Scientist: How does a small helical protein grip a surface that mixes greasy side chains, charges and exposed backbone? That is the problem at this site, built largely from strands, on a Pseudonocardia monooxygenase.

The target is: MTSTQKPQFGAATASSNMCGVTLMNNQIGYIVADILRGKEGVTVEEFPSMIRVDAKNVLIFDFDEITDIVGSEFDQTDFEEIMSTHYGRMVHFDDRTMLFANPEDAAEYIDFDLRPVD

The starting minibinder, 66 residues long, is: SSSFDFVVNEIGFIIQRYIEQGEPREEIEEETEENLENLMRKLNFSEEDRKILRKILKIKLEIFLQ

Predicted structure:
Amino acid sequence: MTSTQKPQFGAATASSNMCGVTLMNNQIGYIVADILRGKEGVTVEEFPSMIRVDAKNVLIFDFDEITDIVGSEFDQTDFEEIMSTHYGRMVHFDDRTMLFANPEDAAEYIDFDLRPVD
Amino acid sequence: SSSFDFVVNEIGFIIQRYIEQGEPREEIEEETEENLENLMRKLNFSEEDRKILRKILKIKLEIFLQ
Repeated sequence: MTSTQKPQFGAATASSNMCGVTLMNNQIGYIVADILRGKEGVTVEEFPSMIRVDAKNVLIFDFDEITDIVGSEFDQTDFEEIMSTHYGRMVHFDDRTMLFANPEDAAEYIDFDLRPVD
Repeated sequence: SSSFDFVVNEIGFIIQRYIEQGEPREEIEEETEENLENLMRKLNFSEEDRKILRKILKIKLEIFLQ
């Protein structure tokens, strides 16, 4: 097969399709977690110390959406204050941060000017 | 102590996820060290506990990465 097909490496370990973060368990962290909880493929698990958010394939932190609910500007600095750990490829844009389980999905999104599938 | 246990489990979880993603060893070490430092700062751990957690991270990396 040519390099134009997605590799099937790790088929026995198919878990490479997950990405995620932990968030502070403060007011803003709970608001962000609640927004994400409603998205397809996202799971939220609350621990006494932190909130874990895991997603299949892609996780999107839409700063305009968060700003509207919080009632004040939420930007990249605010995101970094609530985000603690992550796994996956994190990509920053002006108005959002995206976290990808697979870097090829980021390239497809950017190259084709398409949004990730819900 | 519950925060300590959370961090120990979370770092192991993160290492495993990076391994499953096929990251090179050097990247896994750098990423998990950064994740640990950020987590310890966010949870306001004492320097004594931070030293212990750093040792635990090194042990986990040796076990997982061989």

Colleague: It approaches the site with its first two helices. Every structure and binding outcome here is computed, and none is measured. I'll identify target residues as the target's; all others belong to the binder.

Scientist: Each step builds on the working design, the best so far. Would the E10→A + N35→Q variant be expected to bind less well than the start?

Colleague: Yes, far weaker binding is predicted, so the start stays. E10 forms a salt bridge with target R52 and a hydrogen bond with target T85, while N35 bonds to the backbone of target H86. The variant cannot be placed reliably. Alanine lacks the carboxylate and glutamine may overreach, so either could be responsible.

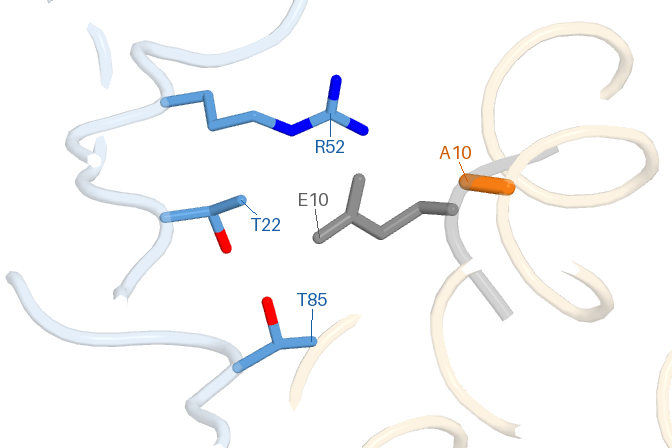
E10→A is overlaid on the earlier pose, with the old side chain gray, the new one orange, and target T22, R52 and T85 blue. In every panel, a dashed line is a polar contact in that particular model; the text goes by what most predictions agree on, which may be fewer bonds.

Scientist: After F6→Y + L39→M, does predicted binding go down?

Colleague: Yes, predicted binding goes down, and neither is kept. Tyrosine preserves the packing of F6 against target F47, S49 and M50. Methionine touches target T85 but loses leucine's contact with target M50, which may loosen the hydrophobic fit.

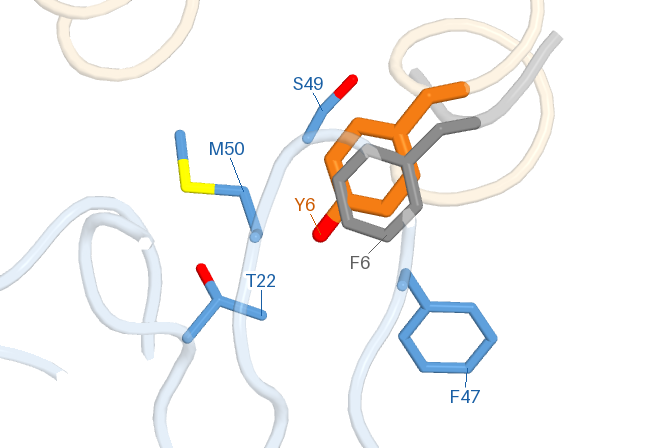
F6→Y is shown beside target T22, F47, S49 and M50.

Scientist: True or false: S3→F + F13→Y + L39→F is predicted to favor binding.

Colleague: False; it is predicted to disfavor binding strongly and is dropped. S3 hydrogen-bonds to target S49, F13 lies against target R52 and Y87, and L39 meets target M50 and T85. No dependable arrangement emerges afterward. All the replacements add bulk, so crowding is plausible.

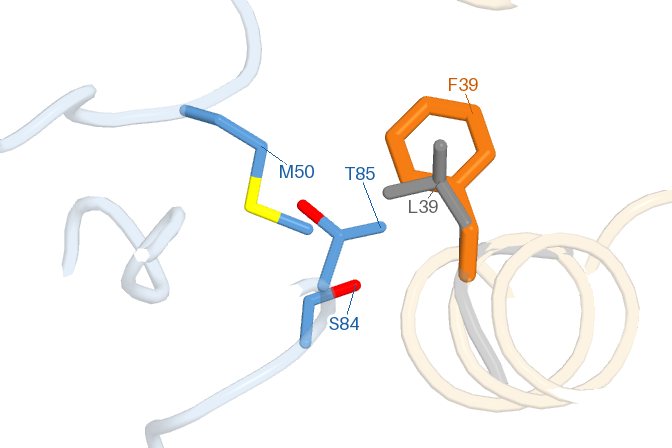
L39→F is superimposed on the earlier pose near target M50, S84 and T85.

Scientist: What's E20→D + K42→E likely to do to binding?

Colleague: Likely diminish it greatly, the prediction says, so both are discarded. E20 only grazes the target, but K42 lies along target M24 and E81 and donates hydrogen bonds to the backbone of target E80 and M83. The variant's placement is uncertain. Glutamate cannot donate those bonds and is probably repelled by the nearby acids.

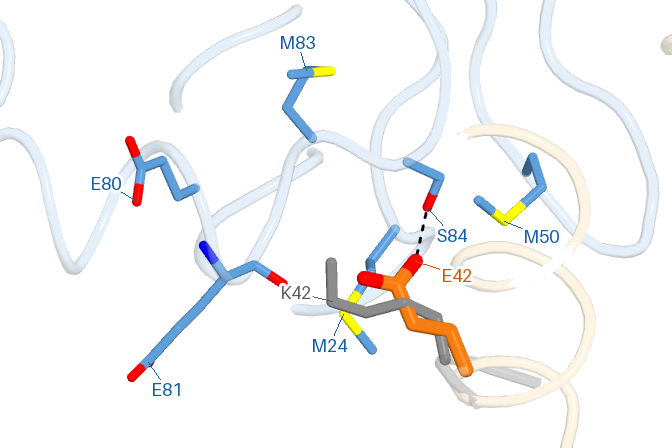
K42→E appears with target M24, E80, E81 and M83.

Scientist: Give me a call on S3→D + Q21→N: keep, cut, or indifferent?

Colleague: Keep; predicted binding improves, and both enter the working design. D3 retains the hydrogen bond to target S49. N21 keeps glutamine's bond to the backbone of target M18 and adds one to target S16, although E10 loses its packing against target T22. The shorter amide may fit better, but the aspartate could also contribute.

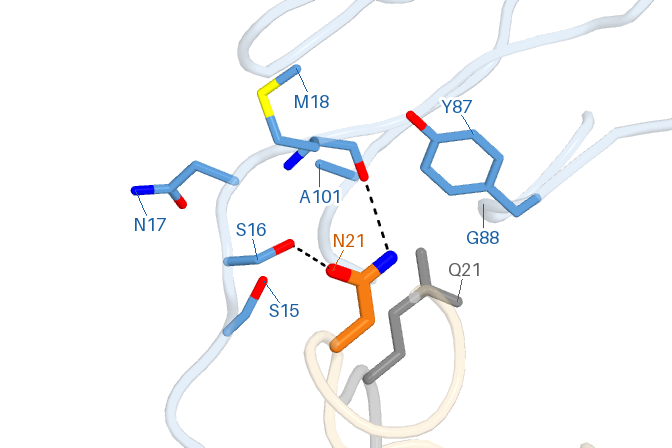
Q21→N is drawn among target S16, M18 and Y87.

Scientist: Does F6→E + E10→K + F13→W outperform the working design?

Colleague: No, it is predicted to underperform by a wide margin and is set aside. The packing of F6 and F13 and the E10 salt bridge give way to an uncertain complex. Plausibly, lysine repels target R52, while glutamate suits the greasy target F47 and M50 poorly.

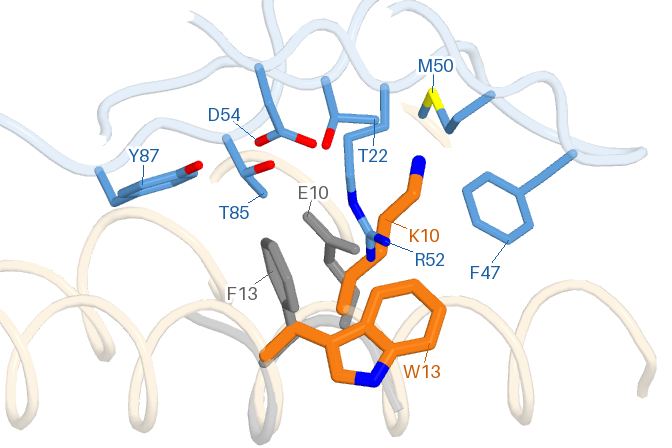
F13→W + E10→K is overlaid on the earlier pose beside target R52, T85 and Y87.

Scientist: Would weaker binding be expected from R17→M + N38→L?

Colleague: Yes, much weaker binding is predicted, so neither stays. Methionine keeps arginine's packing against target M18 and Y87 but loses the hydrogen bond to the latter. N38 bonds to the backbone of target M83 and S84, whereas leucine merely brushes that serine. Leaving the backbone without a polar partner may be costly.

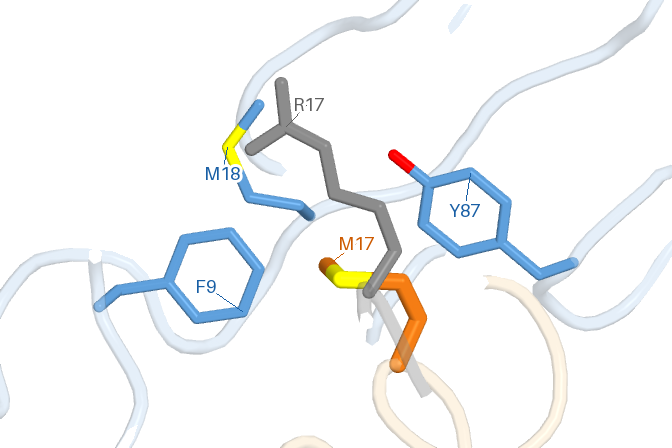
R17→M is shown with target F9, M18 and Y87.

Scientist: With N9→S + E23→L + F45→M, does modelled binding drop?

Colleague: No, predicted binding rises instead, and all three are carried forward. Position 9 in the first helix and loop positions 23 and 45 make no lasting target contact before or after. F6 picks up packing against target S49, but the contacts don't really explain the gain.

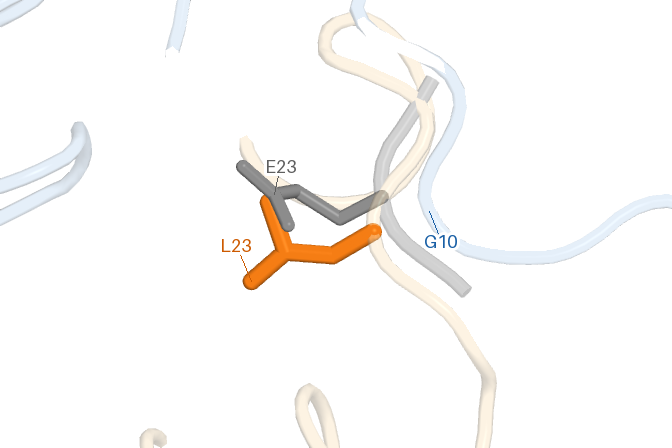
E23→L is pictured with target G10.

Scientist: True or false: N21→L + G22→I + N35→S is expected to favor binding.

Colleague: False; it is expected to disfavor binding, and the working design stands. L21 trades hydrogen bonds with target S16 and M18 for packing against target Y87 and A101, while I22, in a loop, skims target S15. S35 still meets target T85 but loses the bond to target H86's backbone. The new packing apparently fails to repay the lost polar contacts.

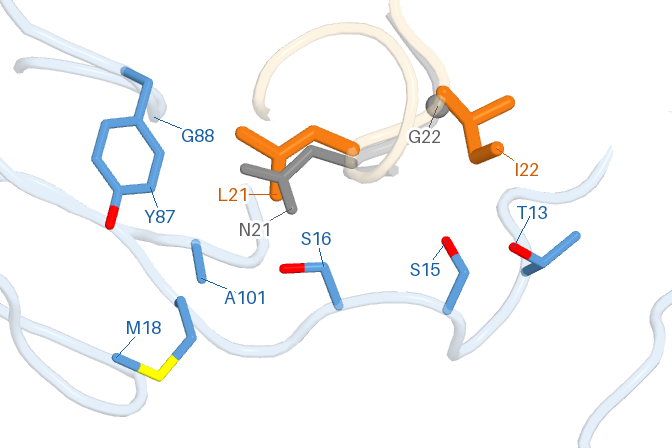
N21→L + G22→I appears near target S15, S16, M18, Y87 and A101.

Scientist: What's the likely effect of D3→V + N21→Q?

Colleague: A large predicted loss, so both are rejected. Valine cannot keep the hydrogen bond to target S49. Glutamine makes only glancing contacts where asparagine bonds to target S16 and M18, and R17 loses its bond to target Y87. Since glutamine does bond in the starting design, its length alone seems an incomplete explanation.

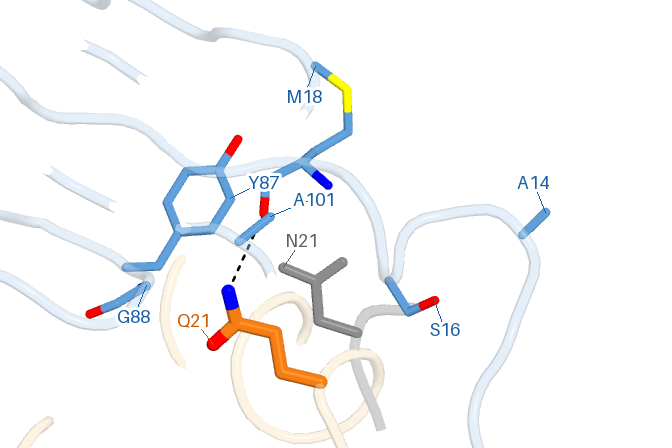
N21→Q is drawn with target S16, M18, Y87, G88 and A101.

Scientist: Keep, cut, or indifferent on N35→Y + N38→H?

Colleague: Cut; computed binding worsens sharply. Both rings find packing, around target T85, but the asparagines' bonds to the backbone of target M83, S84 and H86 disappear. E10 also loses its bond to target T85, and Y18 its bond to target H86. Bulk on the second helix may disturb how the first sits.

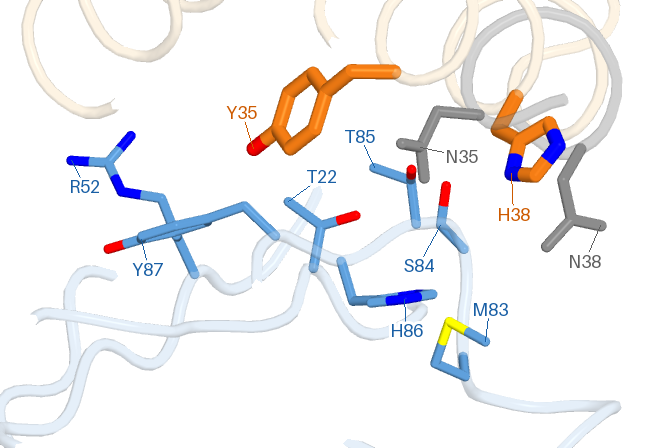
N35→Y + N38→H is shown along target M83, S84, T85, H86 and Y87.

Scientist: Does P24→H + L43→Y outperform the working design?

Colleague: No, it falls far short in the prediction and is dropped. Loop position 24 has no steady target contact either way. L43 rests against target M50, whereas tyrosine reaches target M24 and bonds to the backbone of target S49. L39 also loses target M50, suggesting that covering this methionine matters more than the added bond.

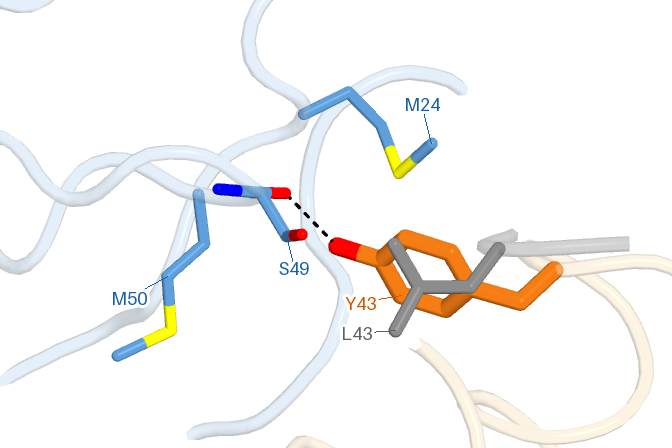
L43→Y appears beside target M24, S49 and M50.

Scientist: Would the E10→D + L43→T variant be expected to bind less well?

Colleague: Yes, weaker binding is predicted, so neither is adopted. Aspartate preserves the salt bridge to target R52 and bonds to target T22 and T85. The smaller threonine scarcely reaches target M50, and L39 again loses that contact. I'd suspect the lost packing, though the shorter acid isn't cleared.

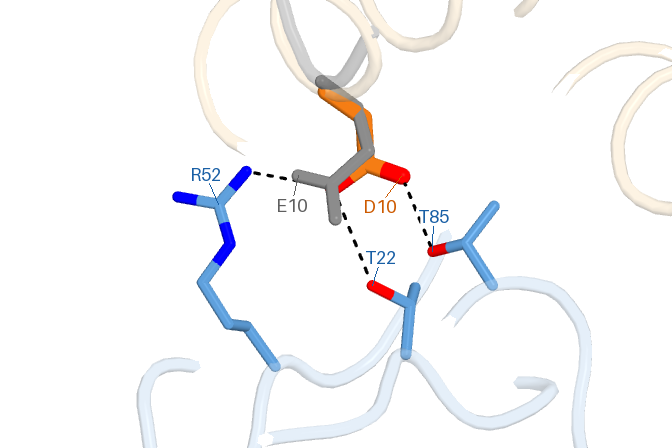
E10→D is pictured with target T22, R52 and T85.

Scientist: After E10→S + N35→L, does computed binding fall?

Colleague: Yes, predicted binding falls steeply, and the working design is unchanged. No trustworthy placement remains. Serine cannot supply glutamate's charge opposite target R52, and leucine cannot replace the amide's bond to target H86's backbone, so both may hurt.

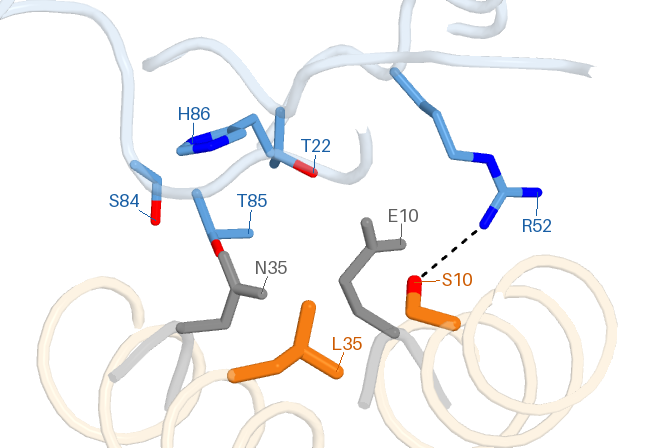
E10→S + N35→L is shown with target T22, R52, T85 and H86.

Scientist: True or false: F13→W + E31→T is predicted to favor binding.

Colleague: False; modelled binding weakens, so both are left behind. Tryptophan keeps the packing against target R52 and Y87 and adds target D54, while position 31 gives up a faint touch on target H86. However, R17 and N21 lose contacts with target M18, perhaps because the larger ring shifts their helix.

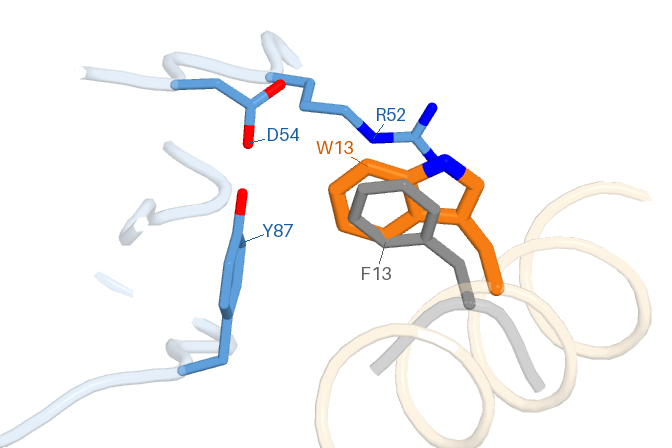
F13→W is drawn against target R52, D54 and Y87.

Scientist: What's F6→T + E10→W + N35→Y likely to do?

Colleague: It is predicted to diminish binding greatly, so none of the three is retained. The complex is too uncertain to assign new contacts. The variant removes the ring against target F47 and M50, the acid facing target R52 and the amide at target H86, and any of those losses could matter.

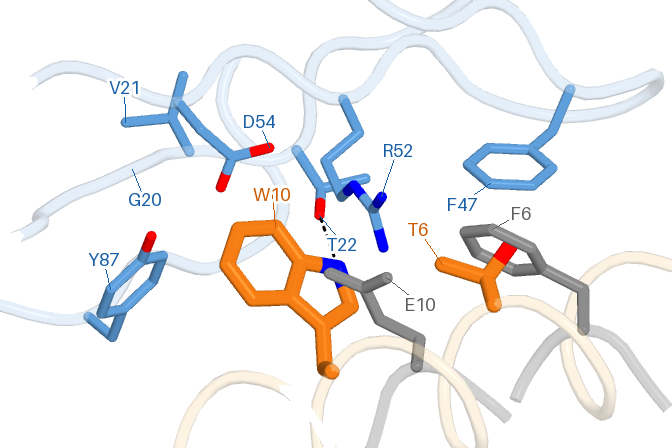
E10→W + F6→T is laid over the earlier pose near target T22, F47 and R52.

Scientist: Your call on S2→A + N21→S + L39→T: keep, cut, or indifferent?

Colleague: Cut; predicted binding worsens. Position 2 loses only a light touch on target S49. Serine at 21 hardly reaches target S16 and lacks asparagine's hydrogen bonds. T39 keeps target T85 and gains a bond to target S84 but releases target M50. The shorter side chains at 21 and 39 may lack the reach.

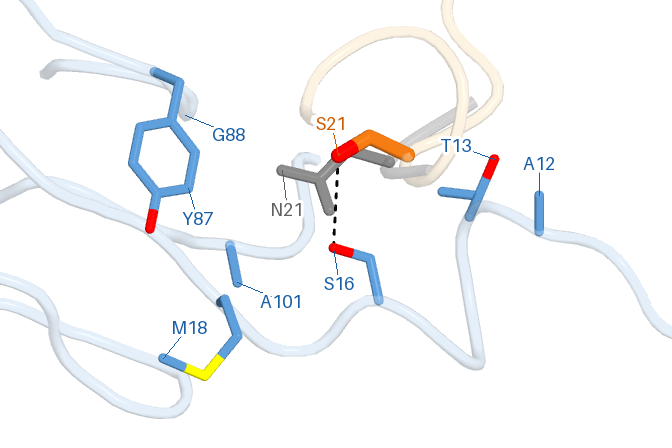
N21→S appears among target S16, M18 and Y87.

Scientist: Does F13→H + N35→R outperform the working design?

Colleague: No, it is computed to underperform badly, and neither is kept. Histidine stays against target R52 but loses phenylalanine's contact with target Y87. Arginine still lies against target T85 but bonds to the target backbone at S84 instead of H86. A long donor apparently doesn't substitute for a short one, though the lost aromatic packing may matter too.

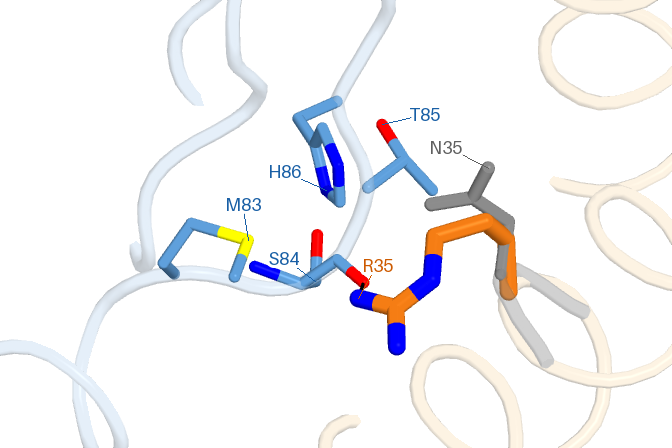
N35→R is shown along target M83, S84, T85 and H86.

Scientist: Would the I14→L + R17→K variant be expected to bind less well than the working design?

Colleague: No, better binding is predicted, and both are adopted. Leucine keeps isoleucine's contact with target T85 and adds target Y87. Lysine rests against that tyrosine without arginine's hydrogen bond to it or its packing against target M18, and N21 loses its backbone bond there. Leucine's shape may fit better, but I14 also reaches target Y87 in several poorer variants, so that contact alone doesn't explain the gain.

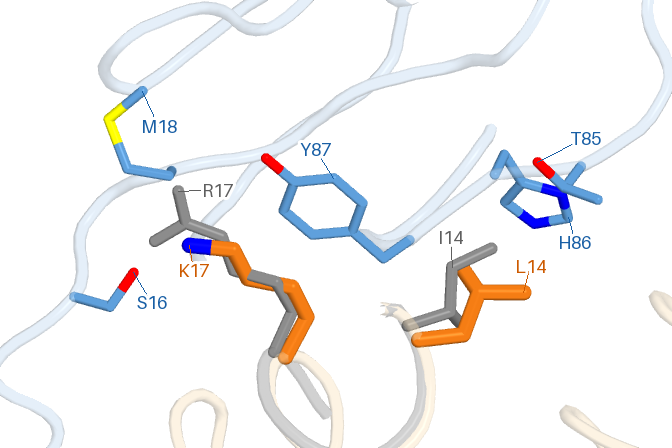
I14→L + R17→K is pictured with target M18, T85 and Y87.

Scientist: Which design comes out best overall?

Colleague: That one, carrying S3→D + N9→S + I14→L + R17→K + Q21→N + E23→L + F45→M. It is predicted to bind far better than the start, with a confidently modelled interface.

Its sequence is: SSDFDFVVSEIGFLIQKYIENGLPREEIEEETEENLENLMRKLNMSEEDRKILRKILKIKLEIFLQ

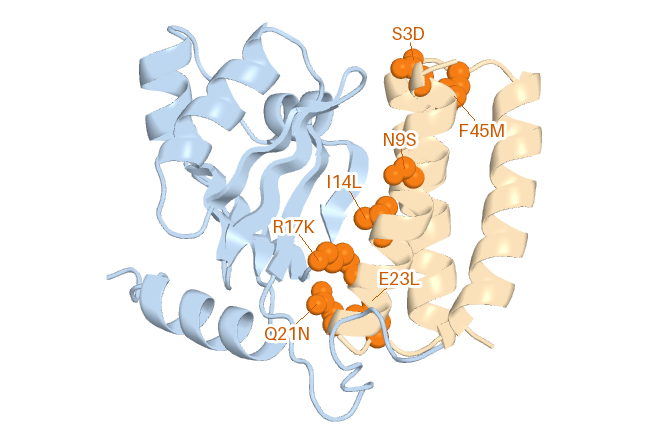
The whole final complex shows the target in pale blue and the binder in pale orange, with side chains that differ from the start as orange spheres.

Scientist: So what does this target want from a binder?

Colleague: The replacements come in groups, so individual preferences are inferences. On the first helix, the predictions favor an acid at 10, with glutamate pairing with target R52 and bonding to target T22 and T85. Around it they favor F6 against target F47 and M50, and F13, L14, K17 and Y18 gathered around target Y87. Position 3 seems to suit a small polar partner for target S49. Asparagine is favored at 21, though it is not among the firm final contacts.

On the second helix, they favor side chains that hydrogen-bond to the target's backbone: N35 to target H86, N38 to target M83 and S84, and the positively charged K42 to target E80 and M83. Leucines at 39 and 43 keep target M50 covered.

The predictions disfavor removing the acid at 10, reversing the charge at 42, exchanging the amides at 35 and 38 for bulky or greasy groups, and giving up the packing against target M50, even for a new hydrogen bond.